A protein surface that mixes greasy side chains with lysines and polar amides poses an awkward problem: a binder must cover the nonpolar parts without stranding the charged and polar groups beside them. Here that surface is a largely helical site on ribosomal protein S7 from Prototheca zopfii, and the binder is a 65-residue helical miniprotein. All structures and binding changes are computed predictions, not measurements.

Target sequence: MEHVNQNKINLLEIQQIKNKMNPAVLTLNKFINLIMIDGKKTKAIKLFNDALTLLQKRVQLEMQNEKNKNISKSKDVLHIVFQAISNVTPCLEVRKVRRAGTTYLVPAMVSDTRGRGQGIRWIIEAARERRKNKSLSFAQCLAEELYLAANKQGKAREKRKELHNVALANRAFARYRWW

Starting binder: SYEEYYKEAKELAEAAYEKLKERGGKMTEDERELIQMFEDFRAKPRQSVIRIQLFALALAELLEQ

Modelled complex:
């Protein structure tokens, strides 16, 4: 009995900690959790940190060349990560809705939380695909995909464009949105 | 203020760390590595609030297991 009550109190304390977090921290934590395999969060944290180190080096090299003006001039690499996420976050979603025996692709505005989650997933997926045909580490692939996304380029940005095109093509069915 | 945020974030991470150490039992290699990463991090004189809060979340998630 007392151990069950103590576990409840600990869970409430953890939730209260999470409620006080900076929204930026929650986004980065989601990023790390989406990298994580088999509950190995320490490995995911190391991979993410290694990717940030590589991204910082990549950006510093480009600033020396002064050829790329799309990336933030901020010295903090985390601002570049958030720029990448923002650039690949969709504005729309499309869901299948069945109505009178017919299935429609119904577009709608996406919530900020769902959109950011989708954008992050596209970046991670792009990094995993980049790794398949190369002897590169995941951290190297993630850093490059973050760099490309920060410049409004890369596979994650293409996925965003593809989704928006599908949503636009089906705009007549927006009236079937039920959620 | 920033100083209040920094102090609060550090206290949360330290509390989670101490509860994890008191829990006992065998830790996986990954869990020991996270604890070691936090111990190395806490020894430094000043860290960003964002990084402290990430450690607090990671340690708290271990406590939920």
């Amino acid at each position: 009995m007392e151990h069950v009550n103590q576990n409840k109190i600990n869970l409430l304390e953890i939730q209260q900690i999470k409620n006080k977090m900076n929204p930026a921290v929650l986004t980065l934590n989601k990023f790390i959790n989406l990298i994580m395999i088999d509950g190995k969060k320490t490995k995911a944290i190391k991979l993410f940190n290694d990717a940030l180190t590589l991204l910082q080096k990549r950006v510093q090299l480009e600033m020396q060349n002064e050829k790329n003006k799309n990336i933030s001039k901020s010295k903090d690499v985390l601002h570049i990560v958030f720029q990448a996420i923002s650039n690949v976050t969709p504005c729309l979603e499309v869901r299948k809705v069945r109505r009178a025996g017919t299935t429609y692709l119904v577009p709608a505005m996406v919530s900020d939380t769902r959109g950011r989650g989708q954008g992050i997933r596209w970046i991670i997926e792009a990094a995993r695909e980049r790794r398949k045909n190369k002897s590169l580490s995941f951290a190297q692939c993630l850093a490059e995909e973050l760099y490309l996304a920060a410049n409004k380029q890369g596979k994650a940005r293409e996925k965003r464009k593809e989704l928006h095109n599908v949503a636009l093509a089906n705009r007549a069915f927006a009236r079937y949105r039920w959620w | 203020s920033y100083e209040e945020y920094y102090k609060e974030a550090k206290e949360l991470a330290e509390a989670a760390y101490e509860k994890l150490k008191e829990r006992g039992g065998k830790m996986t290699e990954d869990e020991r590595e996270l604890i070691q990463m936090f111990e190395d991090f806490r020894a430094k004189p000043r860290q960003s609030v964002i990084r402290i809060q990430l450690f607090a979340l990671a340690l708290a998630e271990l406590l939920e297991q």

Each trial mutates the reference, the best binder so far. Residues belong to the binder unless marked as the target's.

## Trial 1

Q: The starting binder has no reliable pose, so R51 in helix 3 has no assignable partner. How would you describe the impact of R51→L on binding?

A: Negative, the prediction says. The pose stays uncertain, so no contact explains the cost of losing the arginine.

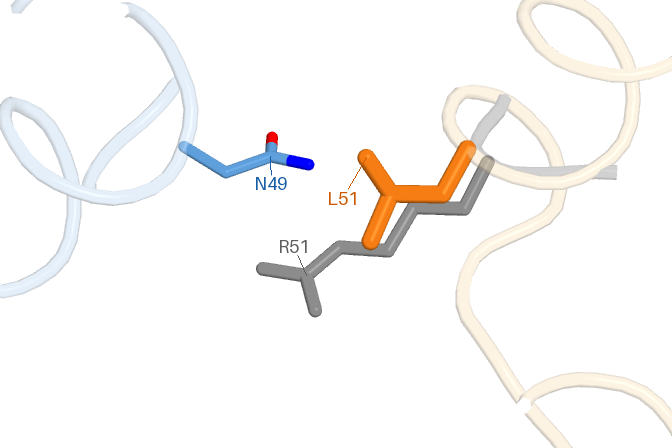
R51→L near target N49, with the old side chain gray, the new one orange and target residues blue. Each close-up shows one of several predicted models, with close polar atoms joined by dashes; some don't hold up in repeat predictions, and the text doesn't count them.

## Trial 2

Q: E61, in helix 3, also has no established partner. Weaker or stronger: the binder with E61→K?

A: Weaker, as modelled. The pose remains unsettled, though an added positive charge may suit a lysine-rich site poorly.

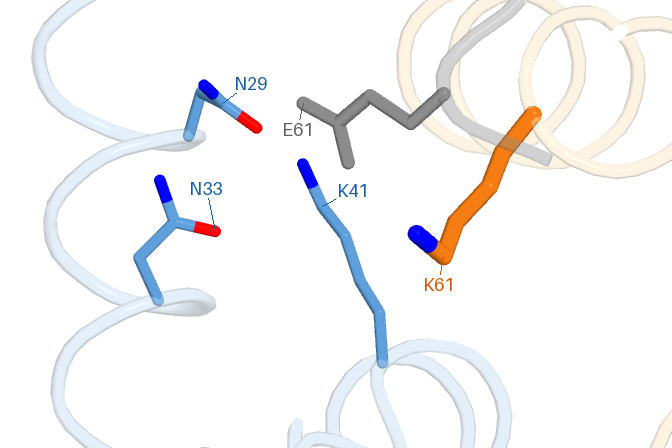
E61→K with target N29, N33 and K41.

## Trial 3

Q: The contacts of E64, near the end of helix 3, are equally uncertain. Does E64→T help or hurt?

A: Neither, by prediction. No dependable pose emerges, and the starting binder remains the reference.

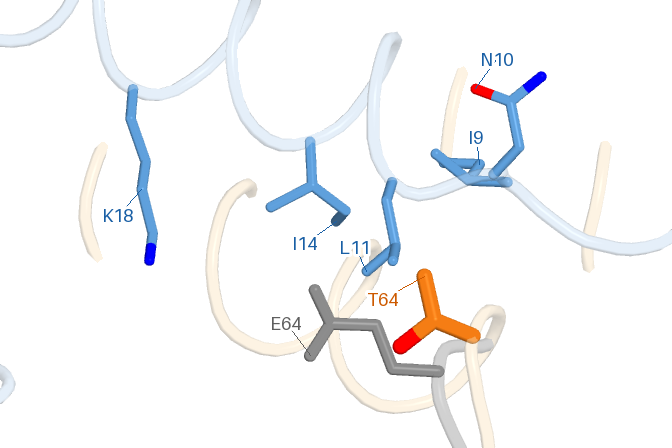
E64→T with target L11, I14 and K18.

## Trial 4

Q: A58 in helix 3 has no defined contact. If A58→N were made, would you call the result a stronger or weaker binder?

A: Stronger, in the model. A credible pose appears, with N58 against target I45. Asparagine reaches farther than alanine, which may help seat the helix. This variant becomes the reference.

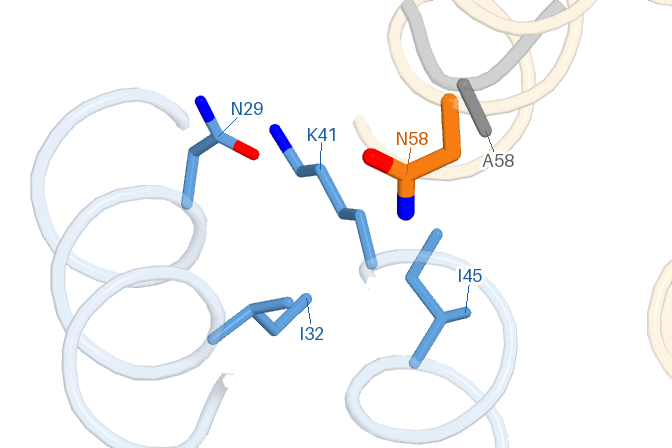
A58→N with target N29, I32, K41 and I45.

## Trial 5

Q: In helix 3, L54 nestles among target V25, L28, N29 and I32, A60 meets target I14, and L63 has no lasting contact. What is the impact of L54→F/A60→S/L63→V?

A: Negative, most likely. The predicted pose becomes unreliable. Phenylalanine may crowd the space leucine fills, but three simultaneous mutations leave the cause open.

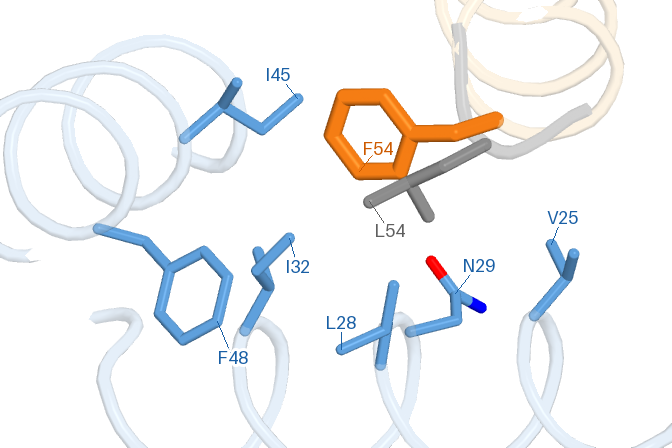
L54→F with target V25, L28, N29 and I32.

## Trial 6

Q: M37 in helix 2 lies against target K46 and N49. Weaker or stronger with M37→F?

A: Weaker, the model predicts, and the pose loses definition. Flexible methionine can probably follow the lysine's hydrocarbon stem in a way that a rigid ring cannot.

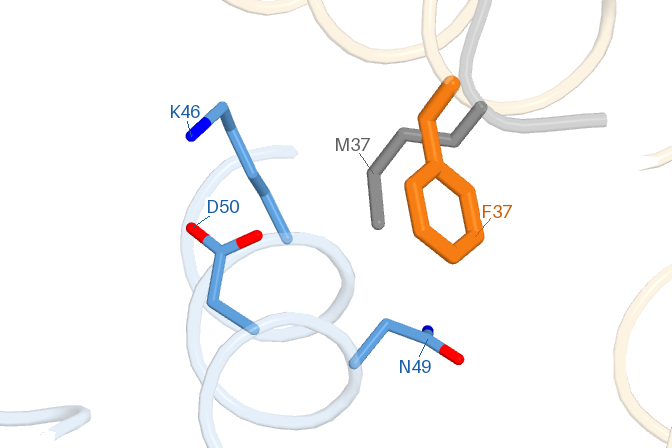
M37→F with target K46 and N49.

## Trial 7

Q: I50 in helix 3 touches target V25 and L78. Does I50→L help or hurt?

A: Neither, as computed. L50 keeps target L78 and exchanges target V25 for N22 and A24, while L54 trades target N29 for F48. This spot seems to accept either isomer. The reference keeps I50.

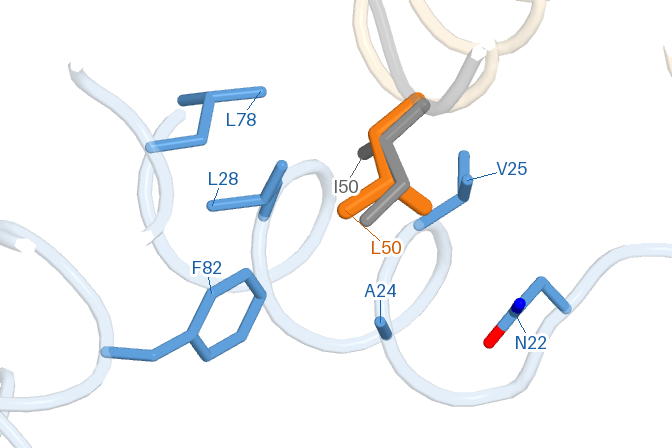
I50→L with target N22, A24, V25 and L78.

## Trial 8

Q: L34 in helix 2 rests on target I45. Would L34→H make a stronger or weaker binder?

A: A weaker one, by prediction, with no trustworthy pose. Histidine's polar ring is plausibly a poorer neighbor for isoleucine.

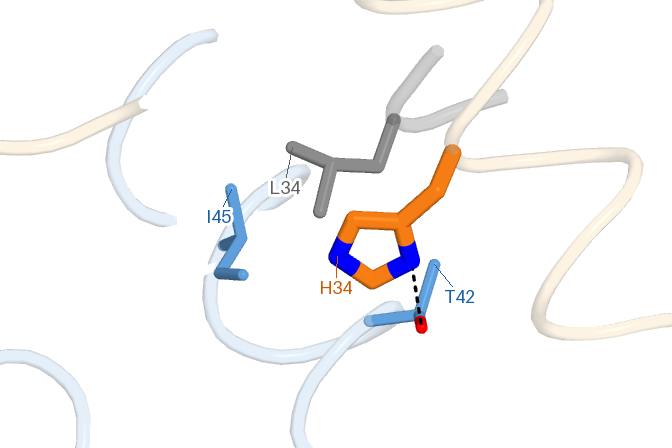
L34→H with target T42 and I45.

## Trial 9

Q: L54 sits among target V25, L28, N29 and I32. How would you describe the impact of L54→E?

A: Strongly negative in the prediction, and the binder no longer docks convincingly. A carboxylate in this mostly nonpolar pocket would probably shed water without finding a compensating charge.

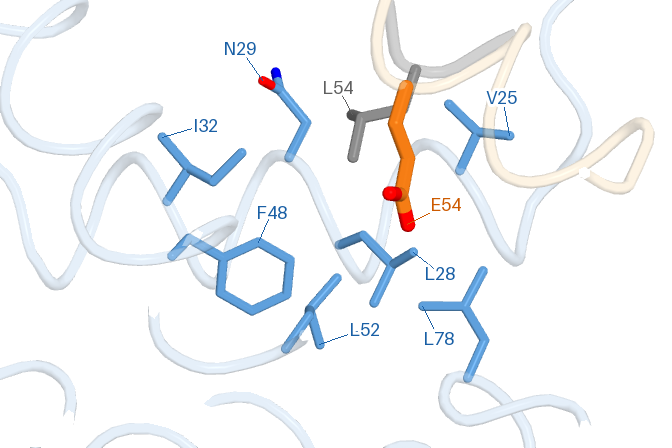
L54→E laid onto the earlier design's pose, with target V25, L28, N29 and I32.

## Trial 10

Q: In helix 2, D30 leans on target T42, E31 grazes it, and Q36 has no regular partner. Weaker or stronger: the binder with D30→E/E31→A/Q36→E?

A: Much stronger, as modelled. E30 hydrogen-bonds with target T42, in pairings that involve the backbone of each, while A31 and E36 make no persistent contact. M37 now also reaches target T42, and N58 gains a hydrogen bond to target K41.

Glutamate's extra length may let helix 2 settle more closely, although no mutation is tested alone. All three enter the reference.

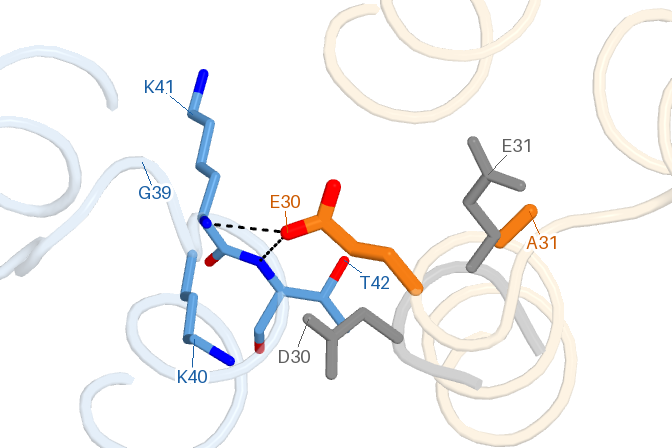
D30→E/E31→A, with the old binder laid onto the new pose, beside target G39, K40, K41 and T42.

## Trial 11

Q: Y5 in helix 1 brushes target N22, L34 touches target I45, and A60 touches target I14. Does Y5→T/L34→D/A60→M help or hurt?

A: It hurts badly, the model says, leaving no credible pose. Aspartate beside an isoleucine and extra bulk at position 60 are both suspects, but the blame cannot be divided.

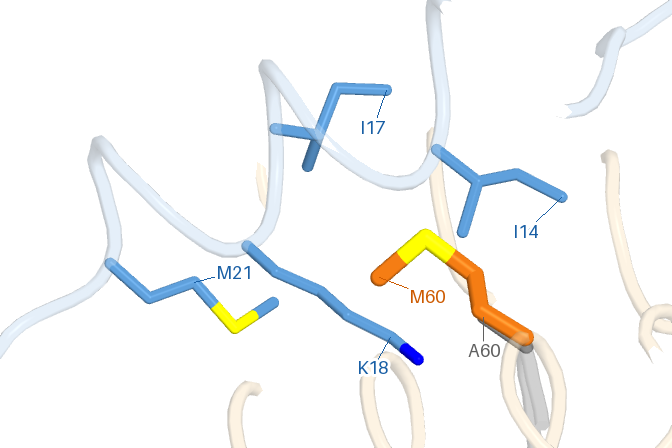
A60→M with target I14, I17, K18 and M21.

## Trial 12

Q: M37 now spans target T42, I45 and K46. If M37→F were made in this reference, would the binder be stronger or weaker?

A: Far weaker, by prediction, and the pose again becomes uncertain. A loss in two backgrounds supports the inference that the ring is the wrong shape here.

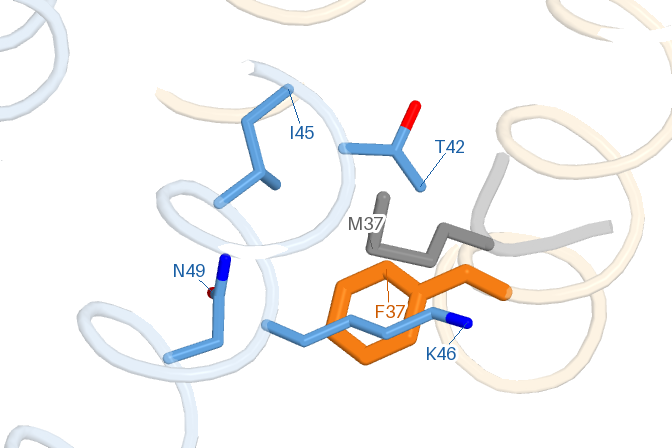
M37→F with target T42, I45, K46 and N49.

## Trial 13

Q: E22 in helix 1 has no steady partner, L34 contacts target I45, and E61 forms a salt bridge with target K41. What impact would you expect from E22→D/L34→R/E61→N?

A: Negative, as computed. D22 stays clear of the target, and R34 keeps target I45 while adding a hydrogen bond to target T42. Neutral N61 loses the salt bridge. That is a plausible cause, consistent with trial 2, but it is not isolated.

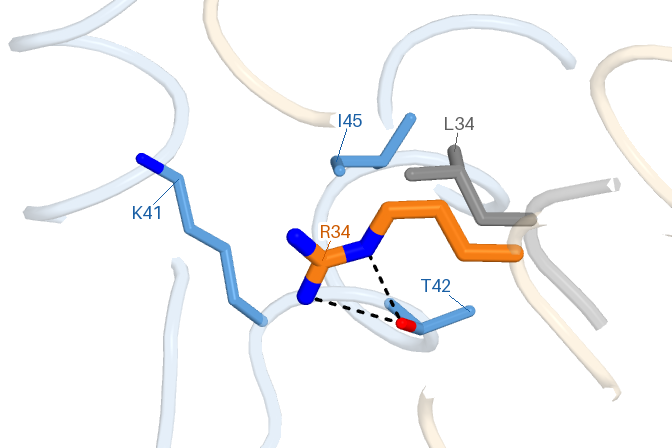
L34→R with target K41, T42 and I45.

## Trial 14

Q: E22 makes no consistent contact with the target. Weaker or stronger with E22→F alone?

A: Much weaker, in the model. F22 finds no steady partner either, so the contacts do not explain the drop.

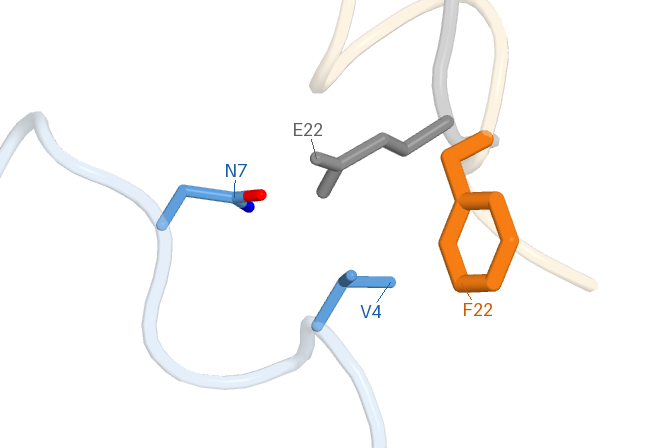
E22→F with target V4 and N7.

## Trial 15

Q: L54 still fills the pocket formed by target V25, L28, N29 and I32. Does L54→F by itself help or hurt?

A: It is predicted to hurt greatly. F54 keeps target V25 and I32 and reaches target I45, but loses target L28 and N29. Q53 gains a hydrogen bond to the backbone of target N22, and L34 leaves target I45. Taken with trial 9, this suggests that the pocket selects for shape as well as nonpolar character.

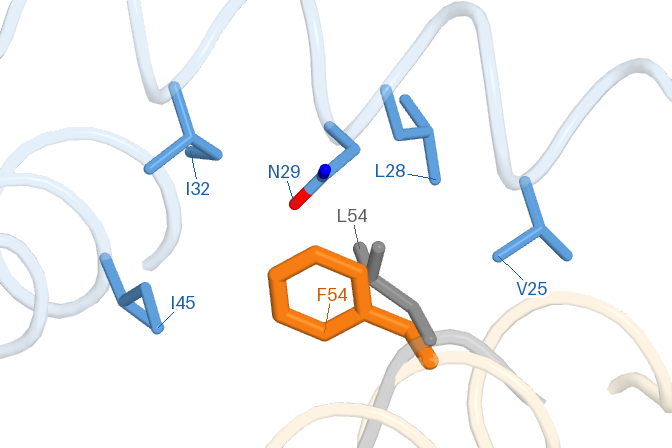
L54→F with target V25, L28, N29, I32 and I45.

## Trial 16

Q: F55 in helix 3 only skims target N49. Would you call the binder with F55→A stronger or weaker?

A: Far weaker, as predicted, with no dependable pose. So light a contact hardly accounts for this. The ring may instead support the binder's own fold.

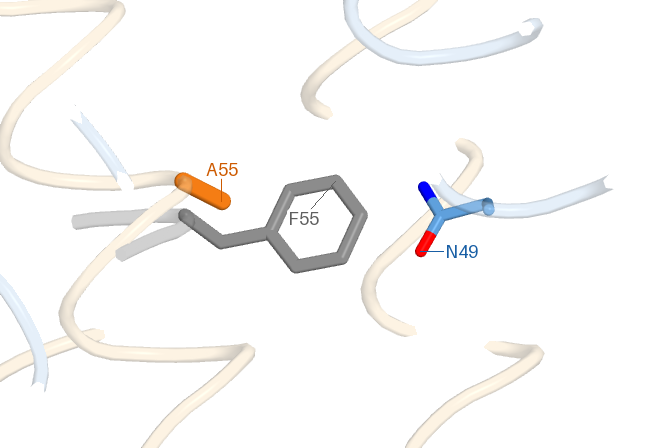
F55→A with target N49.

## Trial 17

Q: A15 in helix 1 meets target I9, M37 covers target T42, I45 and K46, and A60 meets target I14. How would you describe the impact of A15→I/M37→V/A60→R?

A: Strongly negative, by prediction, and the binder shifts. I15 just reaches target L12, V37 retains only target K46, and R60 lies against target L12 and Q16. Binder L12 moves from target I17 to Q15, L34 loses target I45, and L57 loses target K18.

New contacts from Q53 to target N22 and from F55 to target I45 do not compensate. Shortening residue 37 or enlarging the alanines could each disturb the fit.

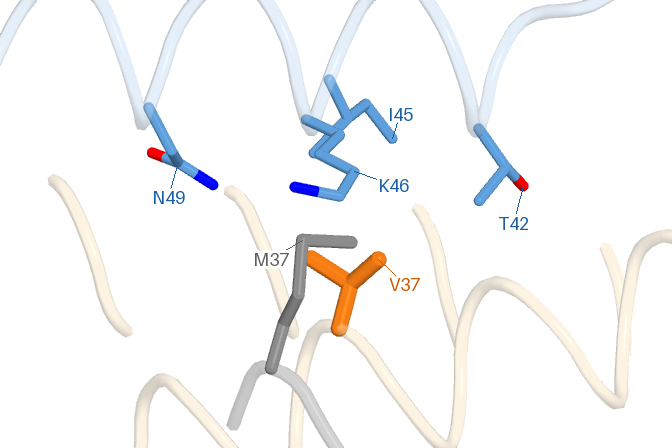
M37→V with target T42, I45, K46 and N49.

## Trial 18

Q: A16 in helix 1 lightly touches target I9. Weaker or stronger: the binder with A16→L?

A: Stronger, the model predicts. L16 only grazes target I17, and L34 loses target I45, so the contacts offer little explanation. Leucine might improve packing within the binder. The mutation is kept.

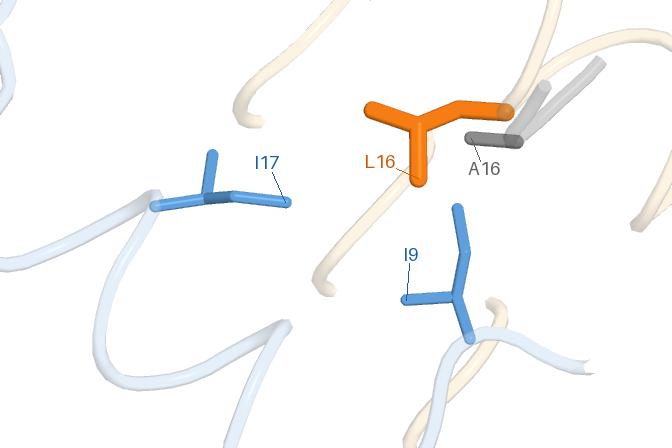
A16→L with target I9 and I17.

## What the target wants

The best design is the trial 18 variant, carrying A16→L/D30→E/E31→A/Q36→E/A58→N. It has a confident modelled interface and is predicted to bind far better than the start.

Final binder: SYEEYYKEAKELAEALYEKLKERGGKMTEEARELIEMFEDFRAKPRQSVIRIQLFALNLAELLEQ

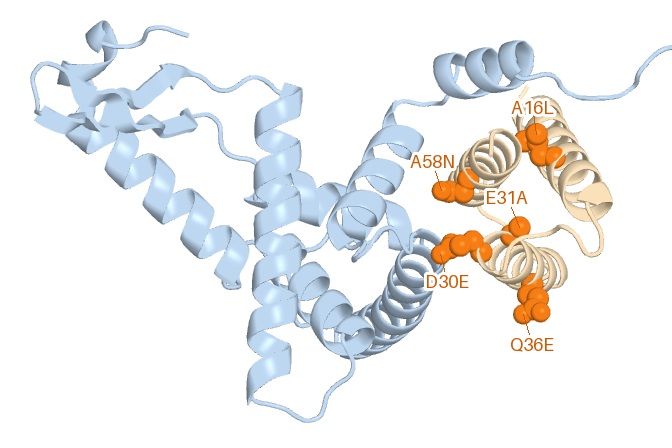
The final complex, with the target pale blue, the binder pale orange and side chains that differ from the start as orange spheres.

The predictions favor an aliphatic center on helix 3. Leucine at 54 fits among target V25, L28, N29 and I32, while isoleucine or leucine at 50 covers target L78. In the final model, Q53 lies on target V25 and L57 on target K18, M21 and N29. From helix 1, L12 adds a contact with target I17.

Around that center, the predictions favor polar side chains matched to their partners. N58 hydrogen-bonds to target K41 and rests on target I45, E61 pairs with target K41, and R51 hydrogen-bonds to target N49 while lying along target L52 and L78. E64 pairs with target K18, although threonine is tolerated there in the starting binder. On helix 2, the favored arrangement has E30 and E33 at target T42 and a flexible methionine at 37 across target T42, I45 and K46.

The predictions argue against phenylalanine at 37 or 54, glutamate at 54, histidine at 34, leucine at 51 and lysine at 61. They also favor keeping E22 and F55, a reminder that a residue with little target contact is not necessarily free to change.